# Designing a nanobody against a Xylariales NAD(P)-binding domain-containing protein

The target is an NAD(P)-binding domain-containing protein from Xylariales.

Target sequence: MSSANTKKTIAFLGASGGVGLAALSRALAAGHTCIALCRTPSKLTDRFPAAKHPNLTVIQGNAHDASAVARCLLGRERPADTVVSSIGGAFQFSRMTIDDPQVCQKGMAALLEAIAKLRREYYDDGGLTEAQRWRPRIVVVSTCGISKAGRDFPLATLPIYKFMLKVPHVDKVEMERLLVGGAGEKEAYGYTYSIVRPSLLNDDAQPERRIRVGVDDKPPVGYAISRDDTGRWIFENLLDRESKDGYENKIVTITW

Starting nanobody, numbered sequentially along the chain: QVQLVESGGGSVQAGGSLRLSCAASGTTSRIKVLGWFRQAPGKEREGVAALNPKLDDTYYADSVKGRFTVSLDNAKNTVYLQMNSLKPEDTALYYCAAILRPIGPTLRPELYDYWGQGTQVTVSA

Here is the predicted structure of the unmutated complex.
């Protein structure tokens, strides 16, 4: 038994419910160090009491505040290896439609600003080689229905995508553009990413059901996937593995 | 190399206040976290307060929260511990400490790289 899964330090944005919560709960159970940014910490501390979850730190703050995000990324023992951003999941989707049509792009802008600030202020002072510099992986929950490589949703669901999801999808397109555009210009420079595009999210977990996966321009077409199954997939494939998983700097579409 | 020198200790009656100072010298631009620790006679060293000044992020032990405040004067490279509403159980040798690695404020003494010599605080009943 010379090798076990390396325990990571994982930061979570938007993990008080939905996909993010499903990934967080599994990362905690696996013994990873988890730091969650939460506007209302009791939403997480009530669910994960400190006495039973010494590997969870909850930081109060708004995910649109780059300073709060930076505090989350630093952690209490070492900086986060991976940050999971699930701002604007399906529950957040309804709030985006109603409250803030730019919630996802604002969250991504704050995250990228926080990473740049930390790298400039802590890592760029000349004390470290490029191999020693902190370069986190950003795992972001996006959506299907925005692919340029062809239709990635069933035709029967066109009214949902056209009439209900238009505003959230514009926001997700801009969120992805910010993430990929920063990486594309200086892409291996400050971070890596994995964009996860689930189909329509529901709450009917089906752990025995296969999750179909497509990378970049080969998205599978499916009707739905649960928030729990999406979070489990993220945990198993992007969080609880070594960084060489084949999804670095990729767009990954998942569905049942 | 970082050197830390505490000052401001002394004797005070219960309910009183003191302000401790910790002057940092050497490669102070590399300091990421500054912390205050204390050790009462016969007890283990315990964390009191910590600050990550670049992020204006602080962390306090539950026993001192609301009574103690940590702050930094960047121009003087000096961290302060303002101690209000002092109690006899606050009597201890108080240490300043620093971390040069990029992490958030922590009260775990084993993570600190550099330590001062300490300053005595005595609170009379």
């Amino acid at each position: 038994m010379s090798s076990a899964n390396t325990k990571k330090t994982i930061a979570f944005l938007g993990a008080s419910g939905g996909v993010g919560l499903a990934a967080l709960s599994r990362a905690l159970a696996a013994g990873h160090t988890c730091i969650a940014l939460c506007r209302t910490p009791s939403k997480l501390t009530d669910r994960f009491p400190a006495a039973k979850h010494p590997n969870l730190t909850v930081i109060q703050g708004n995910a649109h505040d780059a300073s709060a995000v930076a505090r989350c990324l630093l952690g209490r023992e070492r900086p986060a290896d991976t940050v999971v951003s699930s701002i604007g999941g399906a529950f957040q989707f309804s709030r985006m439609t109603i409250d803030d049509p730019q919630v996802c792009q604002k969250g991504m802008a704050a995250l990228l600003e926080a990473i740049a600030k930390l790298r400039r202020e802590y890592y760029d002072d000349g004390g470290l080689t490029e191999a020693q510099r902190w370069r986190p992986r950003i795992v972001v929950v996006s959506t299907c229905g925005i692919s340029k490589a062809g239709r990635d949703f069933p035709l029967a669901t066109l009214p949902i995508y056209k009439f209900m999801l238009k505003v959230p999808h514009v926001d997700k397109v801009e969120m992805e553009r910010l993430l990929v555009g920063g990486a594309g210009e200086k892409e291996a420079y400050g971070y890596t990413y994995s964009i996860v595009r689930p189909s329509l999210l529901n709450d009917d977990a089906q752990p025995e059901r296969r999750i179909r996966v497509g990378v970049d321009d080969k998205p599978p077409v499916g009707y739905a996937i649960s928030r729990d199954d999406t979070g489990r997939w993220i945990f198993e494939n992007l969080l609880d593995r070594e960084s060489k998983d084949g999804y670095e700097n990729k767009i990954v579409t998942i569905t049942w | 190399q970082v050197q830390l020198v505490e000052s401001g200790g002394g004797s005070v009656q219960a309910g009183g206040s003191l302000r401790l100072s910790c002057a940092a010298s050497g490669t102070t631009s590399r300091i990421k976290v500054l912390g205050w620790f204390r050790q009462a006679p016969g007890k283990e060293r315990e964390g009191v307060a910590a600050l990550n000044p670049k992020l204006d992020d602080t962390y306090y032990a539950d026993s001192v929260k609301g009574r103690f405040t940590v702050s930094l004067d960047n121009a003087k490279n000096t961290v302060y511990l303002q101690m209000n509403s002092l109690k006899p159980e606050d009597t201890a040798l108080y240490y300043c400490a620093a971390i040069l690695r990029p992490i958030g404020p922590t009260l775990r003494p084993e993570l600190y790289d550099y330590w001062g010599q300490g300053t005595q605080v005595t609170v009379s009943a």

All structures and outcomes here are computed: a prediction, not an experiment, decides how each design fares.

## The binder loops around target R76, E77 and Y122

With R30S, V33L, P105I and R108G, the nanobody's predicted affinity for the target falls sharply. In the starting design, our baseline, CDR3 residue P105 lies against target R76 and hydrogen-bonds to it through the backbone, while binder R108 forms a salt bridge with target E77. In CDR1, R30 only grazes target D125, and V33 has no lasting contact.

The variant cannot be placed reliably on the target. Glycine cannot keep the salt bridge, and losing proline may loosen the loop, but the edits cannot be judged separately. The baseline stays until a design beats it.

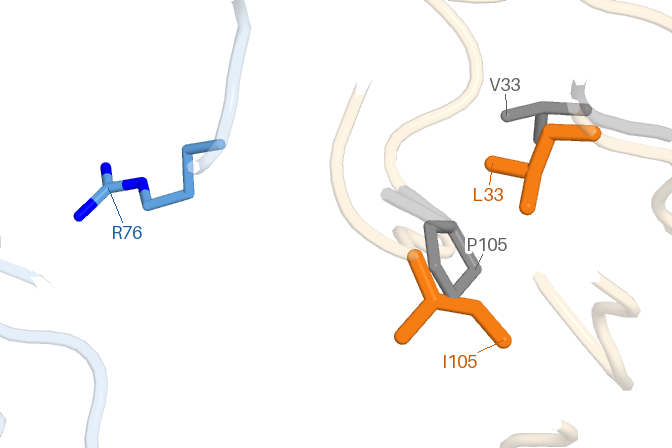
Binder edits P105I and V33L with target R76, showing old side chains in gray, new ones in orange and target residues in blue. Each close-up shows one of several predicted models, with close polar atoms joined by dashes; the text counts only contacts that most of the models share.

In the modelled complex, the K32Y variant binds less favorably than the baseline. K32, in CDR1, rests against target Y122, and with tyrosine there the binding arrangement becomes uncertain. A rigid ring may fit less easily than a flexible lysine among this baseline's loops.

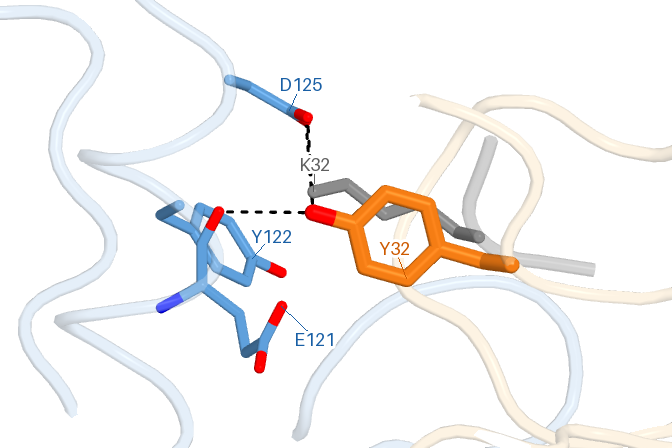
Binder edit K32Y with target E121, Y122 and D125.

The combination R30T, N52T, L55I and T106Q is worth a look, because it greatly impairs predicted binding. In the baseline's CDR2, N52 hydrogen-bonds to target Y122 and L55 sits against target A70, R71 and L74. Binder R30 and T106 only skim target D125 and R76, respectively. No dependable complex emerges after the edits. Reshaping the CDR2 contacts is a plausible cause, though no edit is isolated.

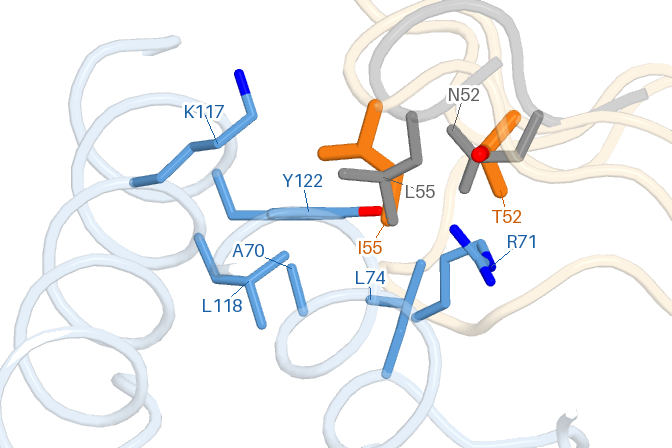
Binder edits L55I and N52T with target A70, R71, L74 and Y122.

For the K54H and R108H design, computed affinity decreases. Binder K54, in CDR2, leans on target Y122, and binder R108 pairs with target E77, whereas the histidines hardly reach either partner. Histidine is shorter and mostly uncharged at neutral pH, so lost reach, lost charge or both could be responsible.

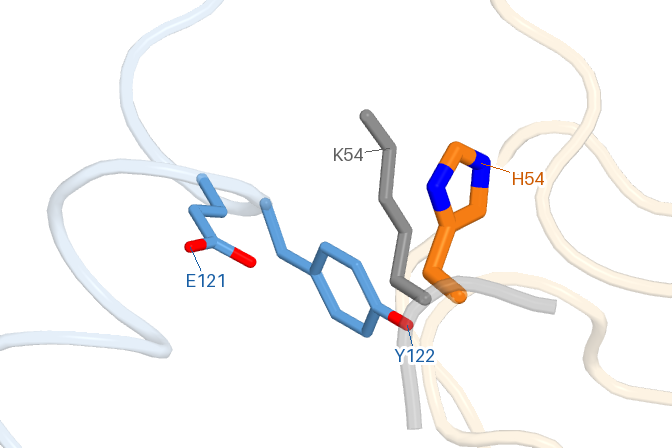
Binder edit K54H with target E121 and Y122.

Modelled with the target, the R30T and K54Q design binds less favorably than the baseline. It replaces the binder arginine near target D125 and the lysine against target Y122, and its placement is unreliable. Both edits remove positive charge near acidic target residues, which may reduce electrostatic attraction.

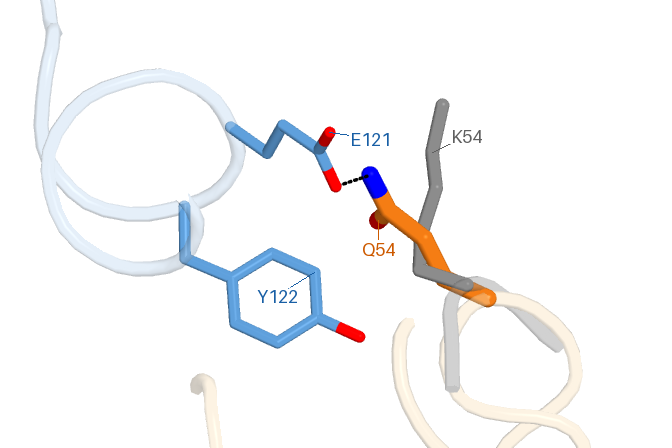
Binder edit K54Q with target E121 and Y122.

P102Q with G104M deserves attention, because the pair severely weakens predicted binding. In the baseline's CDR3, P102 contacts target Y122 and Y123, and G104 makes a backbone-to-backbone hydrogen bond with target G75. The variant has no well-defined bound position. Glutamine puts a polar group against aromatic rings, and methionine may obstruct the close backbone approach that glycine permits.

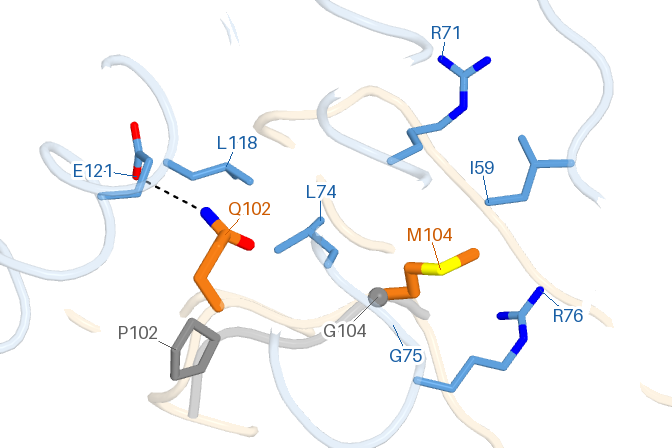
Binder edits G104M and P102Q with target L74, G75, R76, L118 and E121.

With T106E and L111Q, expected affinity drops steeply. Both positions lie in CDR3, where T106 brushes target R76 and L111 brushes target R76 and E77. The variant yields no trustworthy complex, and such light contacts do not explain so large a loss.

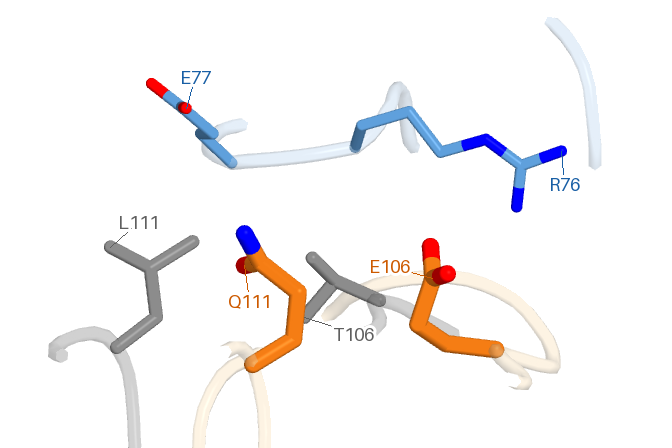
Binder edits T106E and L111Q with target R76 and E77.

## The surface around target L74 and L118

In the computed complex, the L55V and P102L design binds far more favorably than the baseline. Binder V55 keeps the contacts with target R71 and L74 but gives up A70. Where binder P102 met target Y122 and Y123, L102 reaches L74, L118, E121 and Y122, and its backbone hydrogen-bonds to Y122. Leucine plausibly covers this largely nonpolar patch better, and unlike proline it has a backbone NH to donate.

Nearby contacts shift too. Binder K32, N52 and K54 let go of target Y122, binder K54 gains a salt bridge with target E121, and binder L111 settles against target E77. Both edits carry forward into the new baseline.

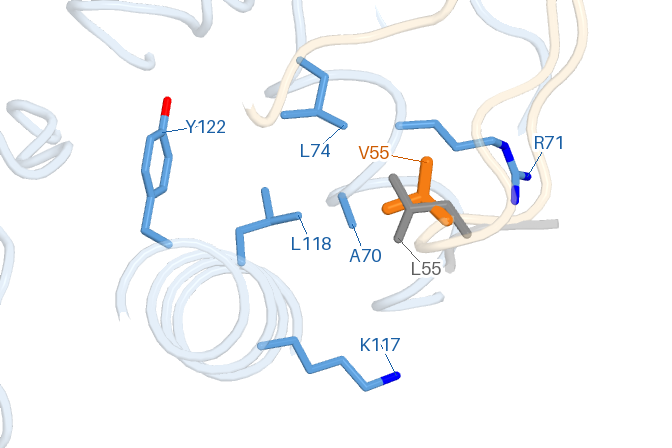
Binder edit L55V with target A70, R71 and L74.

L102Y is worth examining, because it strongly impairs predicted binding. The binder's tyrosine still touches target E121 and Y122 and hydrogen-bonds to the latter's backbone, but it loses leucine's contacts with target L74 and L118. The salt bridge from binder K54 to target E121 also goes. The larger, flatter side chain apparently cannot settle where leucine does.

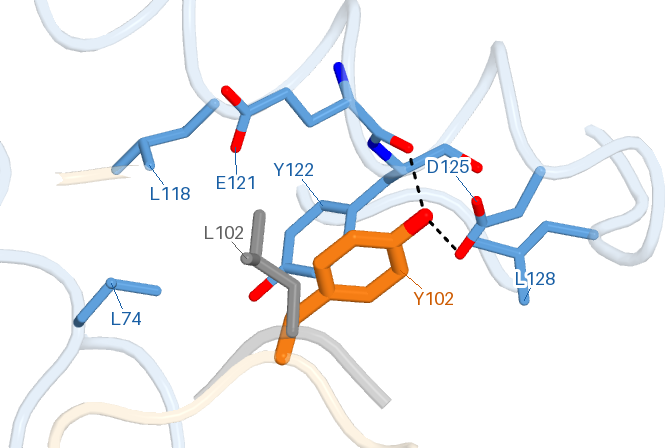
Binder edit L102Y with target L74, L118, E121 and Y122.

The V55I and G104T design's predicted affinity decreases greatly. In the baseline, binder V55 contacts target R71 and L74, and binder G104 bonds to the backbone of target G75. The variant cannot be positioned with confidence. This second replacement of G104 again suggests little room for a side chain, although each came with another edit.

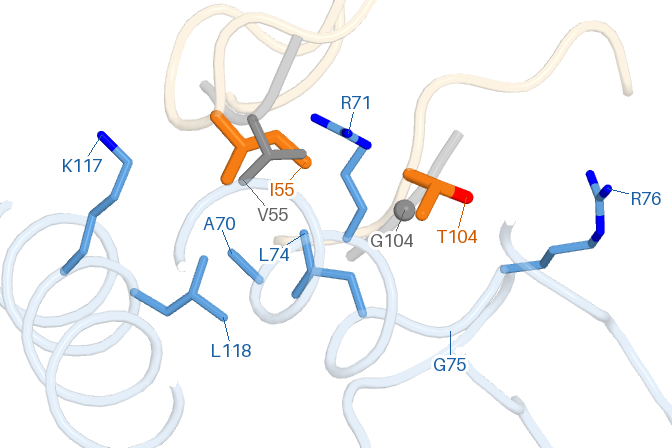
Binder edits V55I and G104T with target R71, L74, G75 and R76.

In the modelled complex, the L102P variant binds far less favorably than the baseline. The restored proline touches target E121 and Y122 but lacks the contacts with target L74 and L118 and the backbone hydrogen bond. Binder T106 also slips off target R76. Because binder V55 remains, this reversal isolates position 102 and shows that the baseline's advantage depends on its leucine.

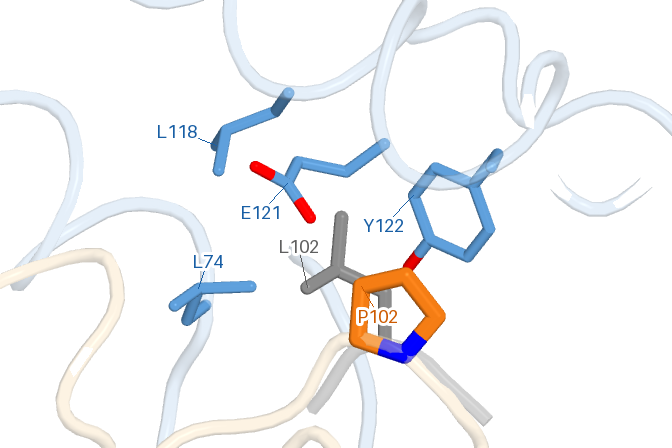
Binder edit L102P with target L74, L118, E121 and Y122.

L102D with R108E merits a look, because the pair badly impairs computed binding. No reliable complex is found, so we reason from the old contacts. Aspartate brings a negative charge to the patch formed by target L74, L118, E121 and Y122. Glutamate replaces the salt-bridge partner of target E77 with a like charge. Either could be costly.

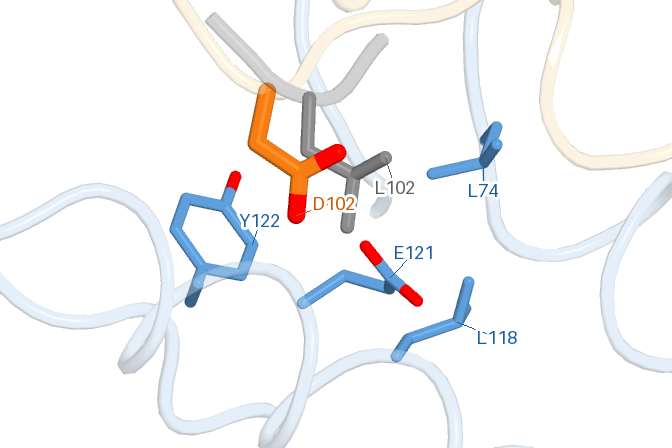
Binder edit L102D, overlaid on the baseline's pose, with target L74, L118, E121 and Y122.

## CDR3 and the target loop from G75 to P79

The I103W variant's predicted affinity falls sharply. Binder I103 lies along target E77 and R78, while the tryptophan variant has no convincing placement. Charged side chains have nonpolar stems that an aliphatic residue can cover, but an indole ring may be too bulky here.

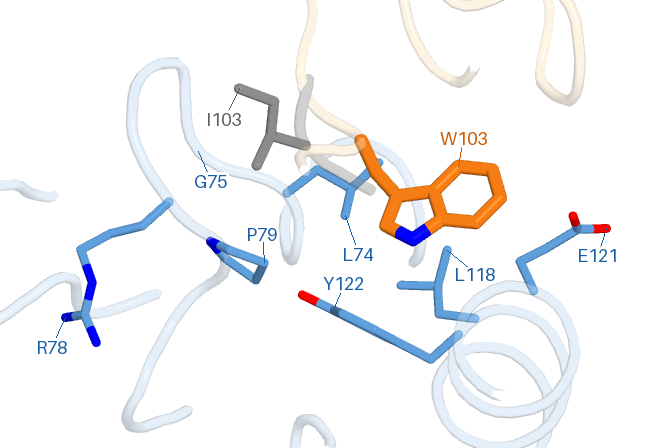
Binder edit I103W, overlaid on the baseline's pose, with target L74, G75, R78 and P79.

Modelled with the target, the L111W variant binds much less favorably than the baseline. Binder L111 rests on target E77, and with tryptophan the bound arrangement is uncertain. The large ring may crowd the target loop or disturb the shape of CDR3.

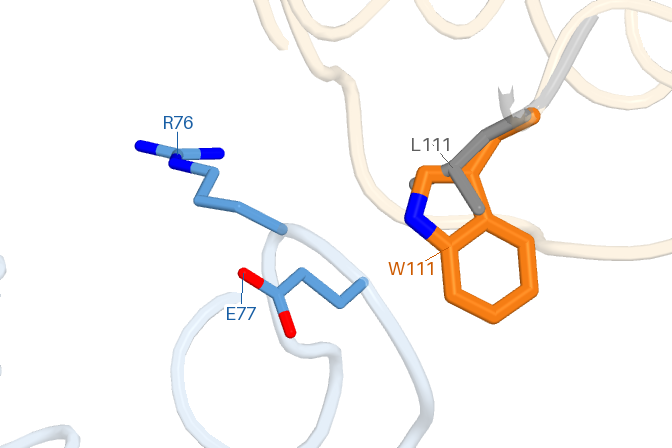
Binder edit L111W, overlaid on the baseline's pose, with target R76 and E77.

I99T is worth a look, because it improves predicted binding. Neither residue at this CDR3 position makes a persistent target contact. Elsewhere, binder K32, V55 and I103 gain contacts with target E121, A70 and R76, respectively, while target R76 loses a salt bridge with binder D57 and a hydrogen bond from binder T106. The effect may be indirect, through how CDR3 sits, but the contacts do not settle the cause. I99T joins the baseline.

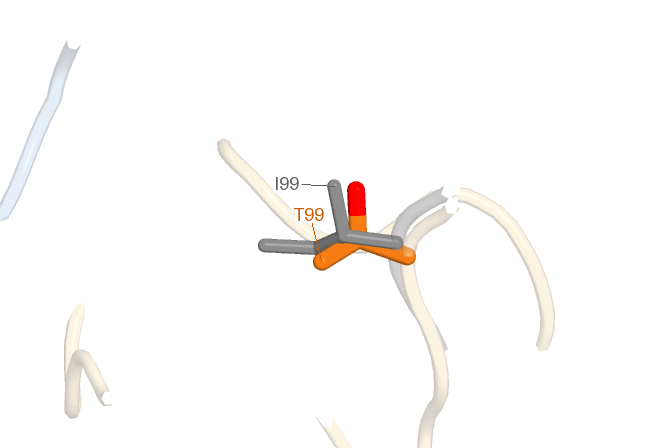
Binder edit I99T, with no target residue close enough to be drawn.

With I103A, computed affinity decreases greatly. Binder I103 now spans target R76, E77 and R78, whereas alanine only grazes these and target L74. Binder R30 loses a salt bridge with target D125, and binder T106 loses its packing against target R76. A restored salt bridge from binder D57 to target R76 and a new contact from binder L102 to target P79 do not compensate. Alanine seems too small, just as tryptophan seems too large.

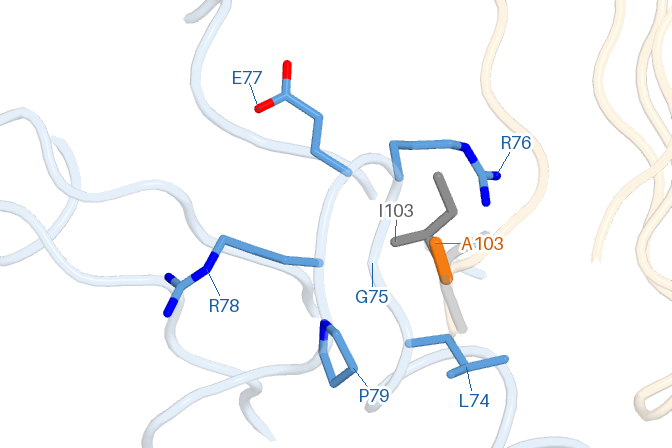
Binder edit I103A with target L74, R76, E77 and R78.

## CDR1 and CDR3 beside target Y122

In the computed complex, the design with K32Y, D56P, L100F and L111I binds more favorably than the baseline. Binder Y32 trades lysine's contact with target E121 for target L74 and Y122, a surface suited to an aromatic ring. In CDR3, F100 makes a backbone hydrogen bond to target Y122, where L100 had no stable contact. Binder position 56 still only skims target R71, and binder I111 keeps the contact with target E77.

Binder L102 also gains target P79 and W134, and binder T106 regains its hydrogen bond to the backbone of target R76. The salt bridges from binder R30 and K54 to target D125 and E121 are lost. K32Y alone lowers predicted binding in the starting design, so either its effect depends on its surroundings or the other edits outweigh it. All four are kept.

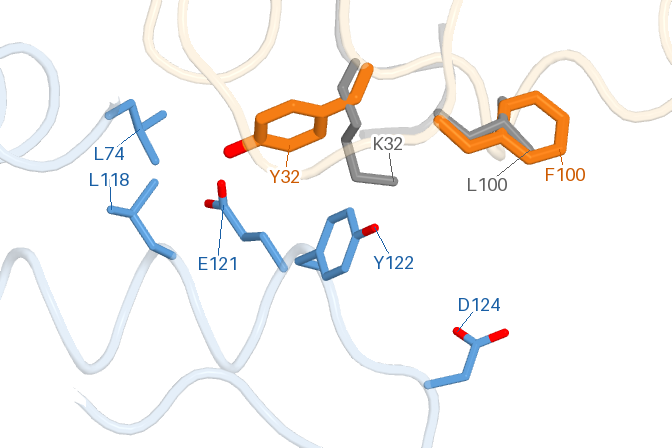
Binder edits K32Y and L100F with target L74, L118, E121 and Y122.

## The interface as a whole

This last design is the best overall, with predicted binding far better than the start. It carries K32Y, L55V, D56P, I99T, L100F, P102L and L111I.

Final sequence: QVQLVESGGGSVQAGGSLRLSCAASGTTSRIYVLGWFRQAPGKEREGVAALNPKVPDTYYADSVKGRFTVSLDNAKNTVYLQMNSLKPEDTALYYCAATFRLIGPTLRPEIYDYWGQGTQVTVSA

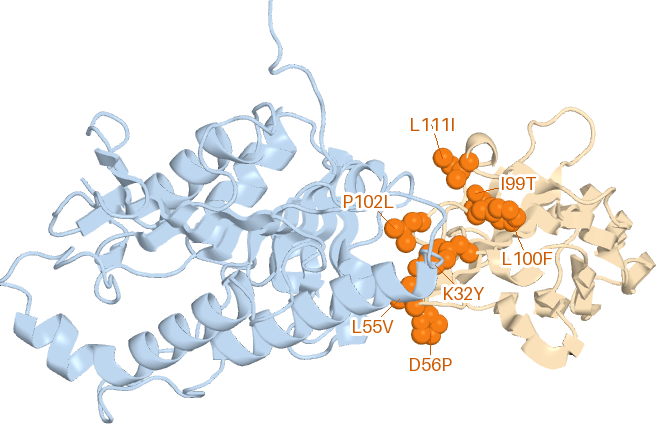
The final complex, with the target in pale blue, the binder in pale orange and side chains that differ from the start as orange spheres.

The predictions favor an interface carried by CDR3, with medium-sized aliphatic side chains at binder positions 102 and 103. In the final complex, binder L102 lies against target L74, P79, Y122 and W134, and binder I103 covers target R76, E77 and R78. Single edits support both choices, along with threonine over isoleucine at binder position 99.

On less direct evidence, the predictions favor keeping binder G104 against the backbone of target G75, and binder P105 and T106 beside target R76. Target E77 is best served by a long, positive arginine at binder position 108 and leucine or isoleucine at 111. Around this core, binder V55 covers target A70 and R71, while binder Y32 and the backbone of F100 meet target Y122, though their separate contributions are unknown.

The predictions disfavor tyrosine or proline at binder position 102, alanine or tryptophan at 103, and tryptophan at 111. Combined edits also argue against a polar or acidic residue at 102, a side chain at 104, and giving up the arginine at 108.